# Designing a minibinder for a dinitrogenase cofactor biosynthesis protein

The target is a bacterial dinitrogenase iron-molybdenum cofactor biosynthesis protein. Its binding site combines a helical surface, a glycine-rich loop and part of the C-terminal tail.

Target sequence: MKIAISAEGNNIEARVDPRFGRCEYFAITSEDKDQWEHISNPGASAGGGAGIHTAQELVNRKVEYVLTGRIGPNAMDVLQAAGIKVYTGASGTVREAFEQYKNGLLTQSSTANASPHEGMGRGRK

Starting minibinder, 63 residues: MTFDSSSPRDRRRFRRYAKRQWEERKRRGRKFSEFQEILFRVFLKAVERGEADEETLELILNA

A model of the two together, with the target as the first chain:
């Protein structure tokens, strides 16, 4: 099972980047290996279609789960179409967000109705 | 194709061009998956916002 976390840096002590499409990095771990890979997000520097570039990269890497702060409805639609499950509202460091996920403290977002104007997930979660 | 993403005319022209490329590949027998259909829909919205480029179109057409 492969999990990607949006990050502001290329290490597990970096802060979660709240933005899915234009985050600087993804931290990727395999649950059964407890090892981390860090990649630059191709969507961060895309002239257009950041969410598209980002989602395609995660699909190519066979990611199954995403932890992030905020995601728009079009990016959510893309990830859901690829069978990728999304947890919004992740915060703190990459390591802390992963621990929260492992401890069942994050809730999978079932809503593709997060507004583009909202941008920051659901503050009332 | 050279285009200015801040120009509404160029955005409309690029959107039409992208749709032609997509439909032509379908006419030639290309089968796009449900995932690729969603990617294209998201791309077209990005074009309307001036956030699209030809590199993104190539990604979608070759995905």
């Amino acid at each position: 099972m492969k999990i990607a976390i949006s990050a502001e840096g290329n290490n597990i002590e970096a802060r979660v980047d709240p933005r899915f499409g234009r985050c600087e990095y993804f931290a990727i771990t395999s649950e059964d290996k407890d090892q981390w890979e860090h990649i630059s997000n191709p969507g961060a520097s895309a002239g257009g279609g950041a969410g598209i570039h980002t989602a395609q990269e995660l699909v190519n890497r066979k990611v199954e789960y995403v932890l992030t702060g905020r995601i728009g409805p079009n990016a959510m639609d893309v990830l859901q179409a690829a069978g990728i499950k999304v947890y919004t509202g992740a915060s703190g460091t990459v390591r802390e967000a992963f621990e929260q996920y492992k401890n069942g403290l994050l809730t999978q977002s079932s809503t593709a109705n997060a507004s583009p104007h909202e941008g920051m997930g659901r503050g009332r979660k | 194709m050279t285009f200015d993403s801040s120009s509404p005319r160029d955005r409309r022209r690029f959107r039409r061009y992208a749709k032609r490329q997509w439909e032509e590949r379908k006419r030639r027998g290309r089968k796009f998956s449900e995932f690729q259909e969603i990617l294209f829909r998201v791309f077209l919205k990005a074009v309307e916002r001036g956030e699209a480029d030809e590199e993104t179109l190539e990604l979608i057409l070759n995905a």

The structures and binding effects described here all come from computation, so they are plausible estimates rather than measurements.

At the start, Phe35, Ile38, Leu39 and Val42 on binder helix 2 cover a mostly nonpolar target patch that includes Ile52, Val59, Val78, Ala81 and Ala82. Binder helix 3 lies against target His53, and the loop connecting these two helices meets the target's glycine-rich loop. Each candidate is made from the template, meaning the best design so far.

## Helix 2 and the binder's loops

Candidate 1: What happens with glutamine in place of Arg49, on binder helix 2?

Result: Predicted affinity is much higher. Arginine only grazes target Asn74, whereas glutamine hydrogen-bonds to it and rests against target Pro116. A shorter, neutral amide that can both donate and accept hydrogen bonds probably suits this spot better than a long, charged side chain. This candidate becomes the template.

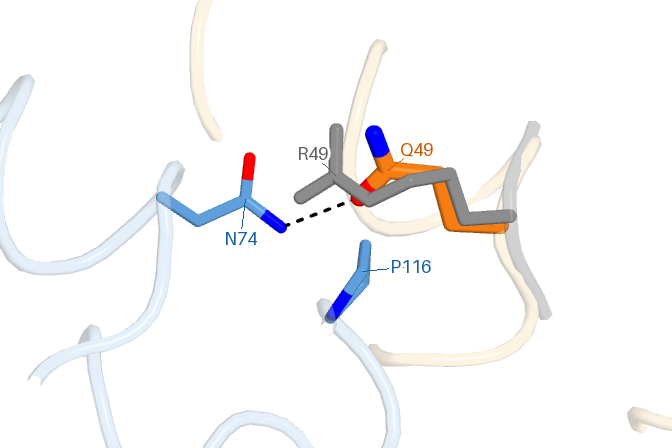
Glutamine (orange) in place of Arg49 (gray), with target Asn74 and Pro116 (blue) and the old binder laid onto the new pose. The close-ups each come from a single predicted structure, whose polar contacts are dashed; the text counts only contacts that most of the models share.

Candidate 2: What does proline in place of Ser5 do in the binder's N-terminal loop?

Result: The design ranks about the same. Neither residue makes a lasting contact with the target, so proline's stiffer backbone apparently matters little here. The template is unchanged.

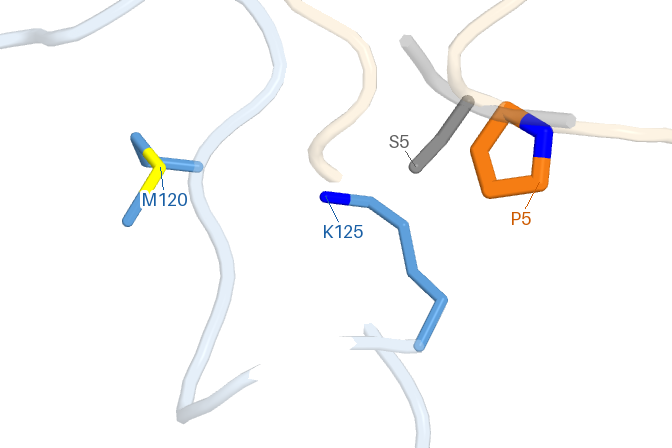
Proline in place of Ser5, with target Met120 and Lys125.

Candidate 3: How does the binder fare with isoleucine in place of Phe35 on helix 2 and tyrosine in place of Glu51 in the connecting loop?

Result: It is far less likely to bind, by the model. In the template, Phe35 covers target Val59, Val78, Ala81 and Ala82, while Glu51 hydrogen-bonds to target Gly49 and His117 and touches Pro116 and Met120. The candidate cannot be placed reliably on the target, so there are no new contacts to interpret, and neither substitution can be blamed alone. Both are dropped.

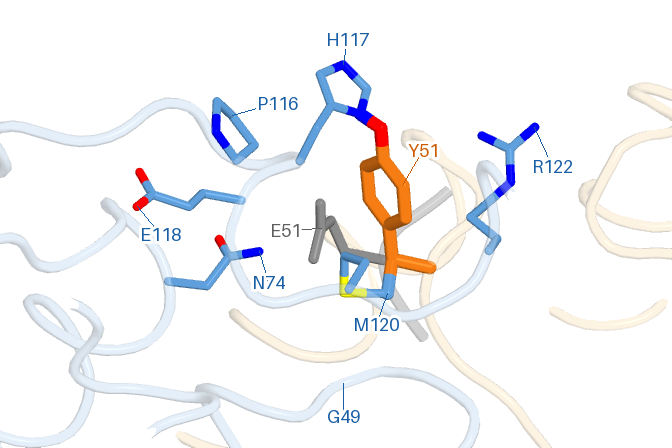
Tyrosine in place of Glu51, with target residues including Gly49, Pro116, His117 and Met120.

Candidate 4: What follows from aspartate in place of Glu51 in the binder's connecting loop?

Result: Predicted binding is stronger. Aspartate keeps the backbone-to-backbone hydrogen bond with target Gly49 and also bonds to that backbone through its side chain, giving up glutamate's contacts with target Pro116, His117 and Met120. The charge is the same, so the shorter reach probably positions the carboxylate better for the glycine-rich loop. Asp51 joins Gln49 in the template.

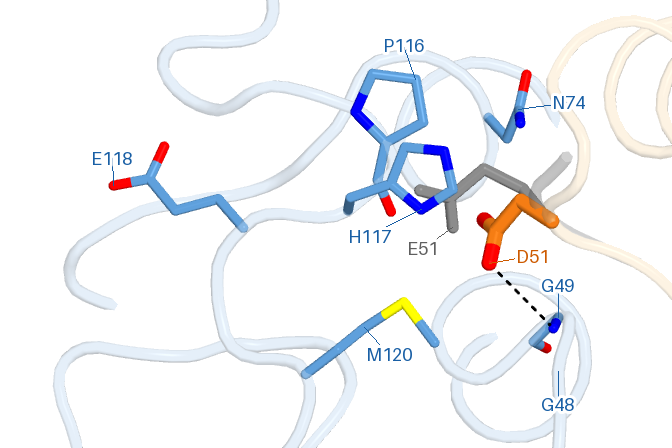
Aspartate in place of Glu51, with target residues including Gly48, Gly49, Pro116 and His117.

## Helix 3 and the neighbouring face of helix 2

Candidate 5: What is the effect of arginine in place of Leu59, on binder helix 3?

Result: The design ranks far worse. Leucine lies against target His53 and Gln56. Arginine still touches His53, hydrogen-bonds to it and forms a salt bridge with target Glu57, but leaves Gln56. Binder Asp53 also gains a hydrogen bond to the backbone of target Gly47. These polar links may not repay the loss of leucine's fit and the cost of taking water from a charged group. The template keeps Leu59.

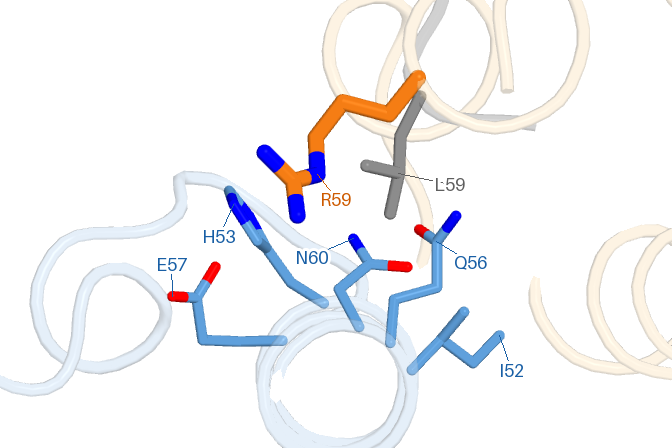
Arginine in place of Leu59, with target Ile52, His53, Gln56, Glu57 and Asn60.

Candidate 6: What about valine in place of Leu59?

Result: This is expected to be a weaker binder. Valine touches target Gln56 but not His53. It is nonpolar like leucine, but shorter and branched nearer the backbone, so it probably fills the space less well and is less suited to a helix. It is not adopted.

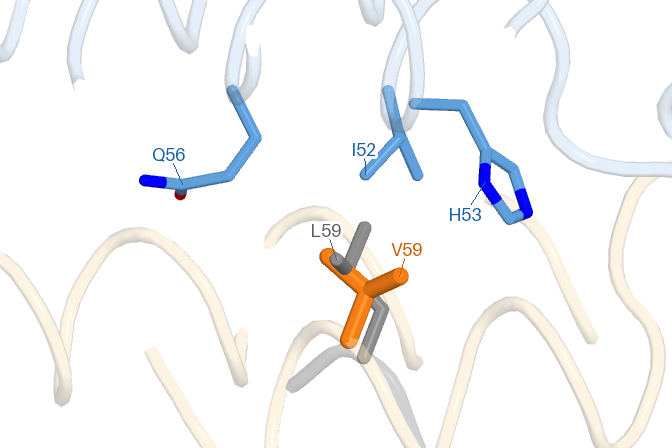
Valine in place of Leu59, with target Ile52, His53 and Gln56.

Candidate 7: What if the binder has both glutamate in place of Gln49 and valine in place of Leu59?

Result: Predicted affinity is lower. Glutamate retains the hydrogen bond to target Asn74 but loses contact with Pro116. Valine reaches both target His53 and Gln56 here, as leucine does. Since valine alone also ranks worse, glutamate's own effect is unclear. The template stays as it is.

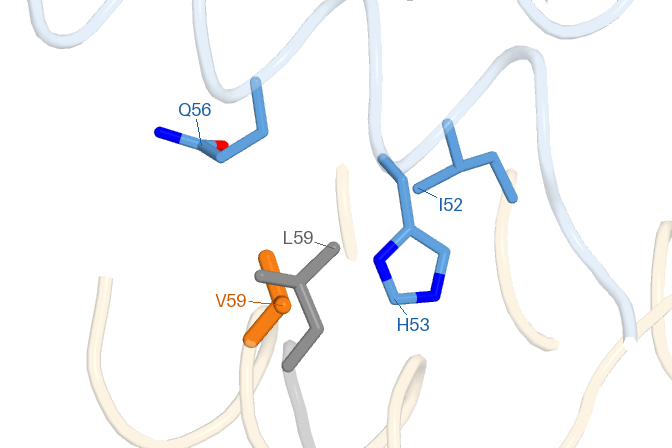
Valine in place of Leu59 in candidate 7, with target Ile52, His53 and Gln56.

Candidate 8: What does isoleucine in place of Phe35 do by itself on binder helix 2?

Result: Predicted binding is weaker. The phenylalanine ring spans target Val59, Val78, Ala81 and Ala82, while isoleucine merely brushes Ala81 and seems too small to cover the patch. Binder Asp51 also loses its side-chain hydrogen bond to target Gly49. The larger drop in candidate 3 suggests that Tyr51 adds harm there, although the templates differ. Phe35 stays.

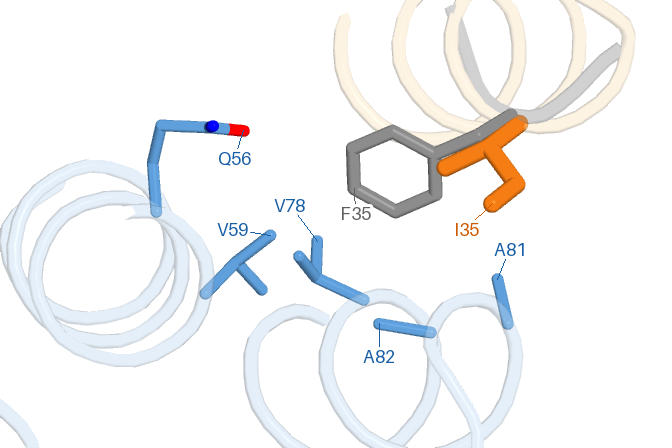
Isoleucine in place of Phe35, with target Gln56, Val59, Val78, Ala81 and Ala82.

Candidate 9: How does threonine in place of Leu59 affect the binder?

Result: It ranks worse. Threonine keeps contact with target His53 but loses Gln56. It resembles valine in shape, and the two results suggest that a short, branched side chain fits less well than leucine, whether polar or not. The substitution is set aside.

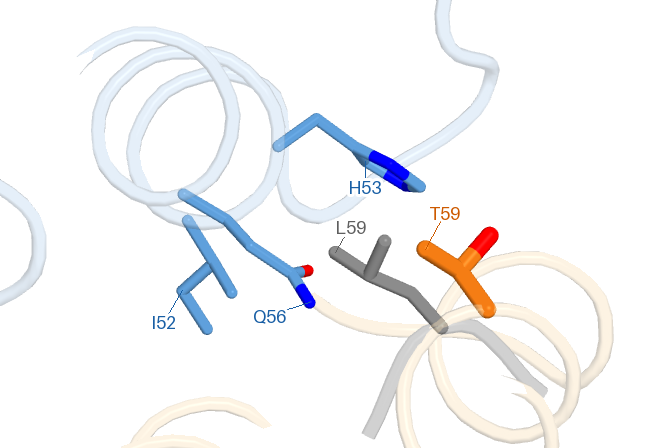
Threonine in place of Leu59, with target Ile52, His53 and Gln56.

## Around the target's glycine-rich loop

Candidate 10: What comes of threonine in place of Asp53 in the binder's connecting loop, with histidine in place of Thr56 on helix 3?

Result: Predicted affinity is much lower. In the template, Asp53 and Thr56 both hydrogen-bond to the backbone of target Gly48, and Thr56 also bonds to target His53. The new Thr53 rests against target Gly47 and Gly48, and His56 against target Ile52 and His53, but those hydrogen bonds are gone. Target Gln56 also loses contact with binder Leu59 and gains it with Leu39. The missing bonds are a likely cause, though the two substitutions cannot be judged separately. Neither is kept.

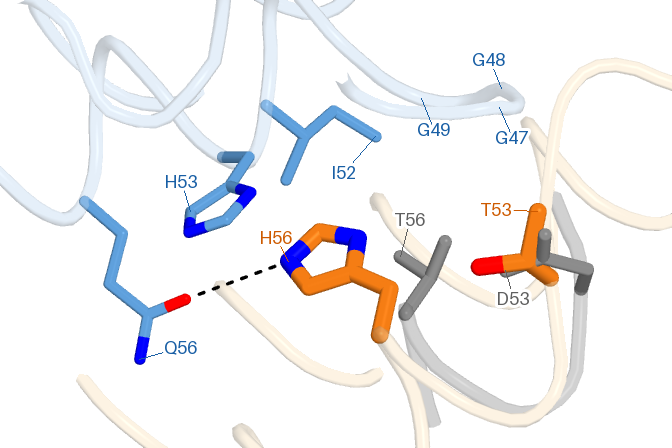
Histidine in place of Thr56 and threonine in place of Asp53, with target residues including Gly47, Gly48, Ile52 and His53.

Candidate 11: How does the binder respond to isoleucine in place of Asp51 and glutamine in place of Leu59?

Result: It is expected to be a much weaker binder. Isoleucine preserves the backbone bond to target Gly49 and touches Pro116, His117 and Met120, but its side chain cannot hydrogen-bond. Glutamine contacts target His53 and loses Gln56. Either substitution could be responsible, and the added contact with the tail apparently does not compensate. The template is unchanged.

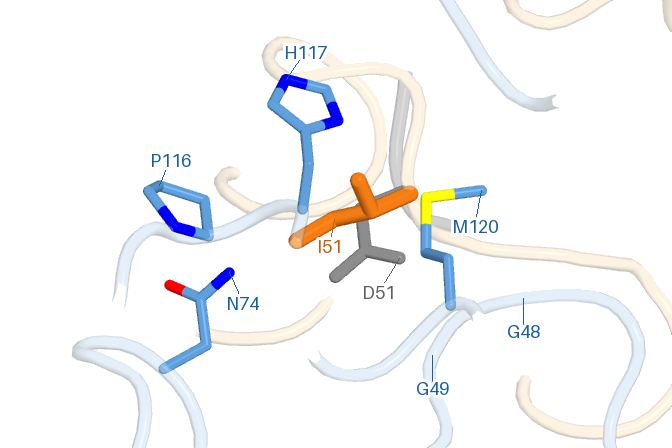
Isoleucine in place of Asp51, with target residues including Gly49, Pro116, His117 and Met120.

## The nonpolar patch and its rim

Candidate 12: What happens on binder helix 2 with leucine in place of Ile38 and serine in place of Val42?

Result: By the model, this candidate is far less likely to bind. In the template, Ile38 sits against target Ala81, and Val42 against target Ile52, Asn74 and Val78. No dependable arrangement of the new complex emerges. A small, polar serine may suit the patch poorly, but the leucine could also contribute. Both are discarded.

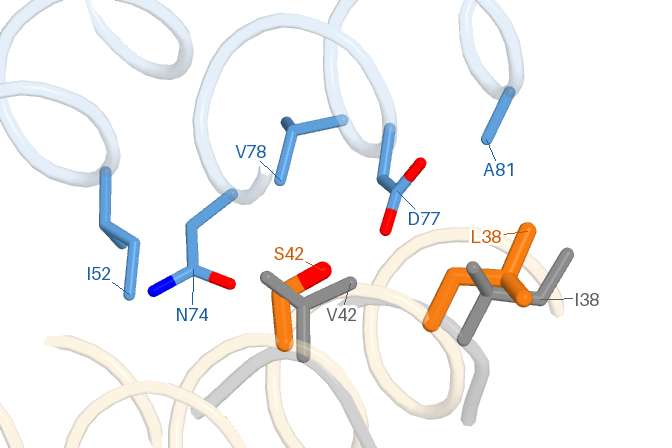
Serine in place of Val42 and leucine in place of Ile38, with target Ile52, Asn74, Asp77, Val78 and Ala81.

Candidate 13: What is the effect of serine in place of Lys45, on the same helix?

Result: Predicted binding is weaker. Lysine forms a salt bridge with target Asp77 and a hydrogen bond with Asn74, whereas serine scarcely reaches Asn74. This position probably needs length and positive charge to engage the acidic rim. The template keeps Lys45.

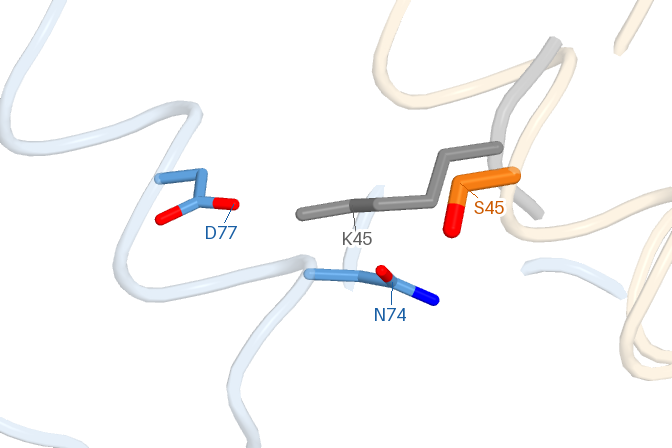
Serine in place of Lys45, with target Asn74 and Asp77.

Candidate 14: What about tyrosine in place of Phe35 on binder helix 2, with alanine in place of Glu55 on helix 3?

Result: Predicted affinity is higher. Tyrosine keeps the ring's contacts with target Val59, Val78, Ala81 and Ala82, and also touches and hydrogen-bonds to Gln56. Alanine has only faint contact with target His53, where glutamate lies against it, and binder Lys45 loses its hydrogen bond to target Asn74. Tyrosine's hydroxyl is a plausible source of the gain, but neither substitution is tested alone. Both enter the template.

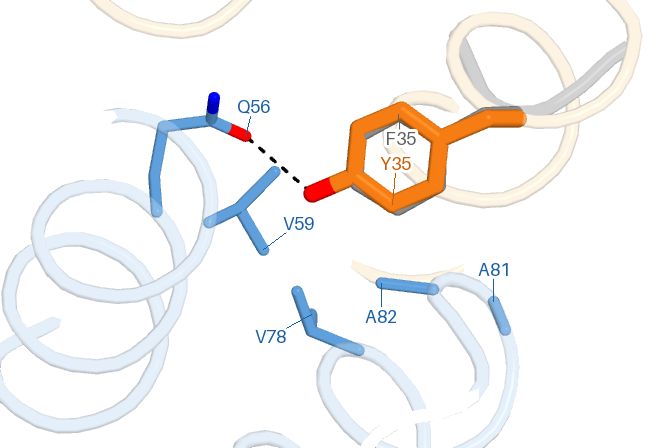
Tyrosine in place of Phe35, with target Gln56, Val59, Val78, Ala81 and Ala82.

## The binder's N-terminal loop and the acidic rim

Candidate 15: What do proline in place of Ser5 and aspartate in place of Ser6 do together in the binder's N-terminal loop?

Result: Predicted binding is essentially unchanged. Neither serine holds a steady contact, while proline touches target Arg122 and aspartate forms a salt bridge with it. The backbone of binder Gly50 also hydrogen-bonds to Arg122, and binder Asp51 meets target Met120. However, binder Arg11 now lies close to Arg122, and repulsion between them may offset the gains. The template stays.

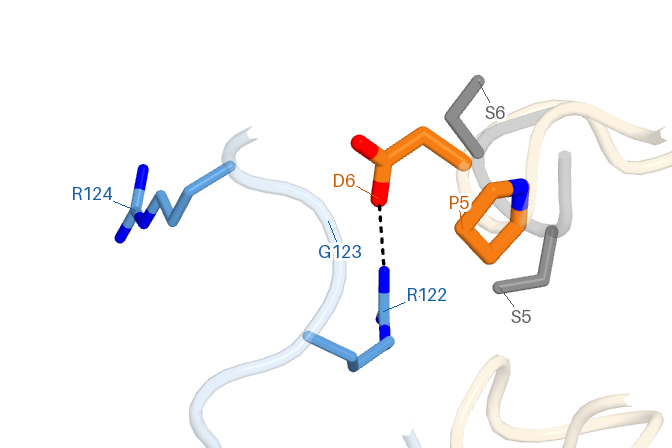
Proline in place of Ser5 and aspartate in place of Ser6, with target Arg122, Gly123 and Arg124.

Candidate 16: How does the binder fare with aspartate in place of Ser6 and arginine in place of Lys45?

Result: It ranks about level with the template. Position 6 has no persistent target contact before or after. Arginine maintains the salt bridge with target Asp77 and adds hydrogen bonds to target Asn74 and the backbone of Pro73. The contacts do not explain why these additions bring no gain. Neither substitution is carried forward.

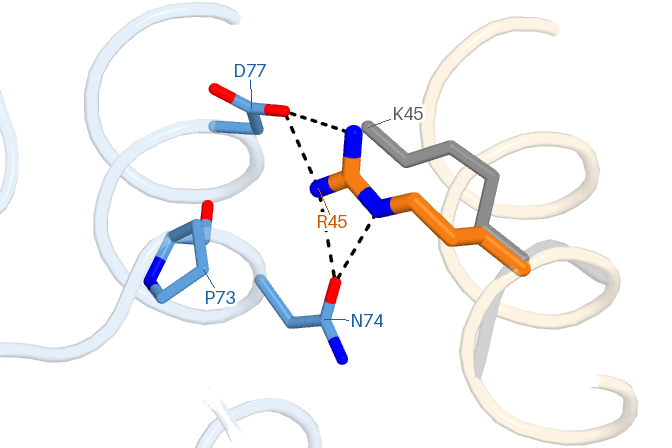
Arginine in place of Lys45, with target Pro73, Asn74 and Asp77.

## The whole interface

The best design is candidate 14, which ranks far better than the start and has a confidently predicted interface. It carries tyrosine in place of Phe35, glutamine in place of Arg49, aspartate in place of Glu51 and alanine in place of Glu55.

Final sequence: MTFDSSSPRDRRRFRRYAKRQWEERKRRGRKFSEYQEILFRVFLKAVEQGDADEATLELILNA

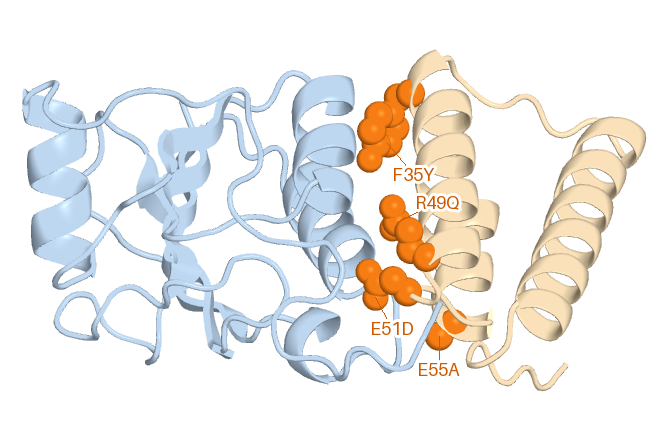
The final complex, with the target pale blue, the binder pale orange and the side chains that differ from the start as orange spheres.

Over the target's nonpolar patch, the predictions favor an aromatic ring at binder position 35, with nonpolar Ile38, Leu39 and Val42 retained beside it. At the rim, they favor a long, positive side chain at binder position 45 for target Asp77, and glutamine at position 49 for target Asn74.

The target's glycine-rich loop offers exposed backbone, which appears best met by short hydrogen-bonding side chains: binder Asp51, Asp53 and Thr56, though the latter two are changed only together. Against target His53 and Gln56, leucine at binder position 59 ranks above every alternative tried.

The predictions argue against replacing the ring at binder position 35 with a smaller aliphatic group, removing the length and charge at 45, or putting a shorter, polar or charged residue at 59. They also caution against choosing a substitution only because it adds hydrogen bonds or salt bridges, since predicted affinity can stay level or fall despite them.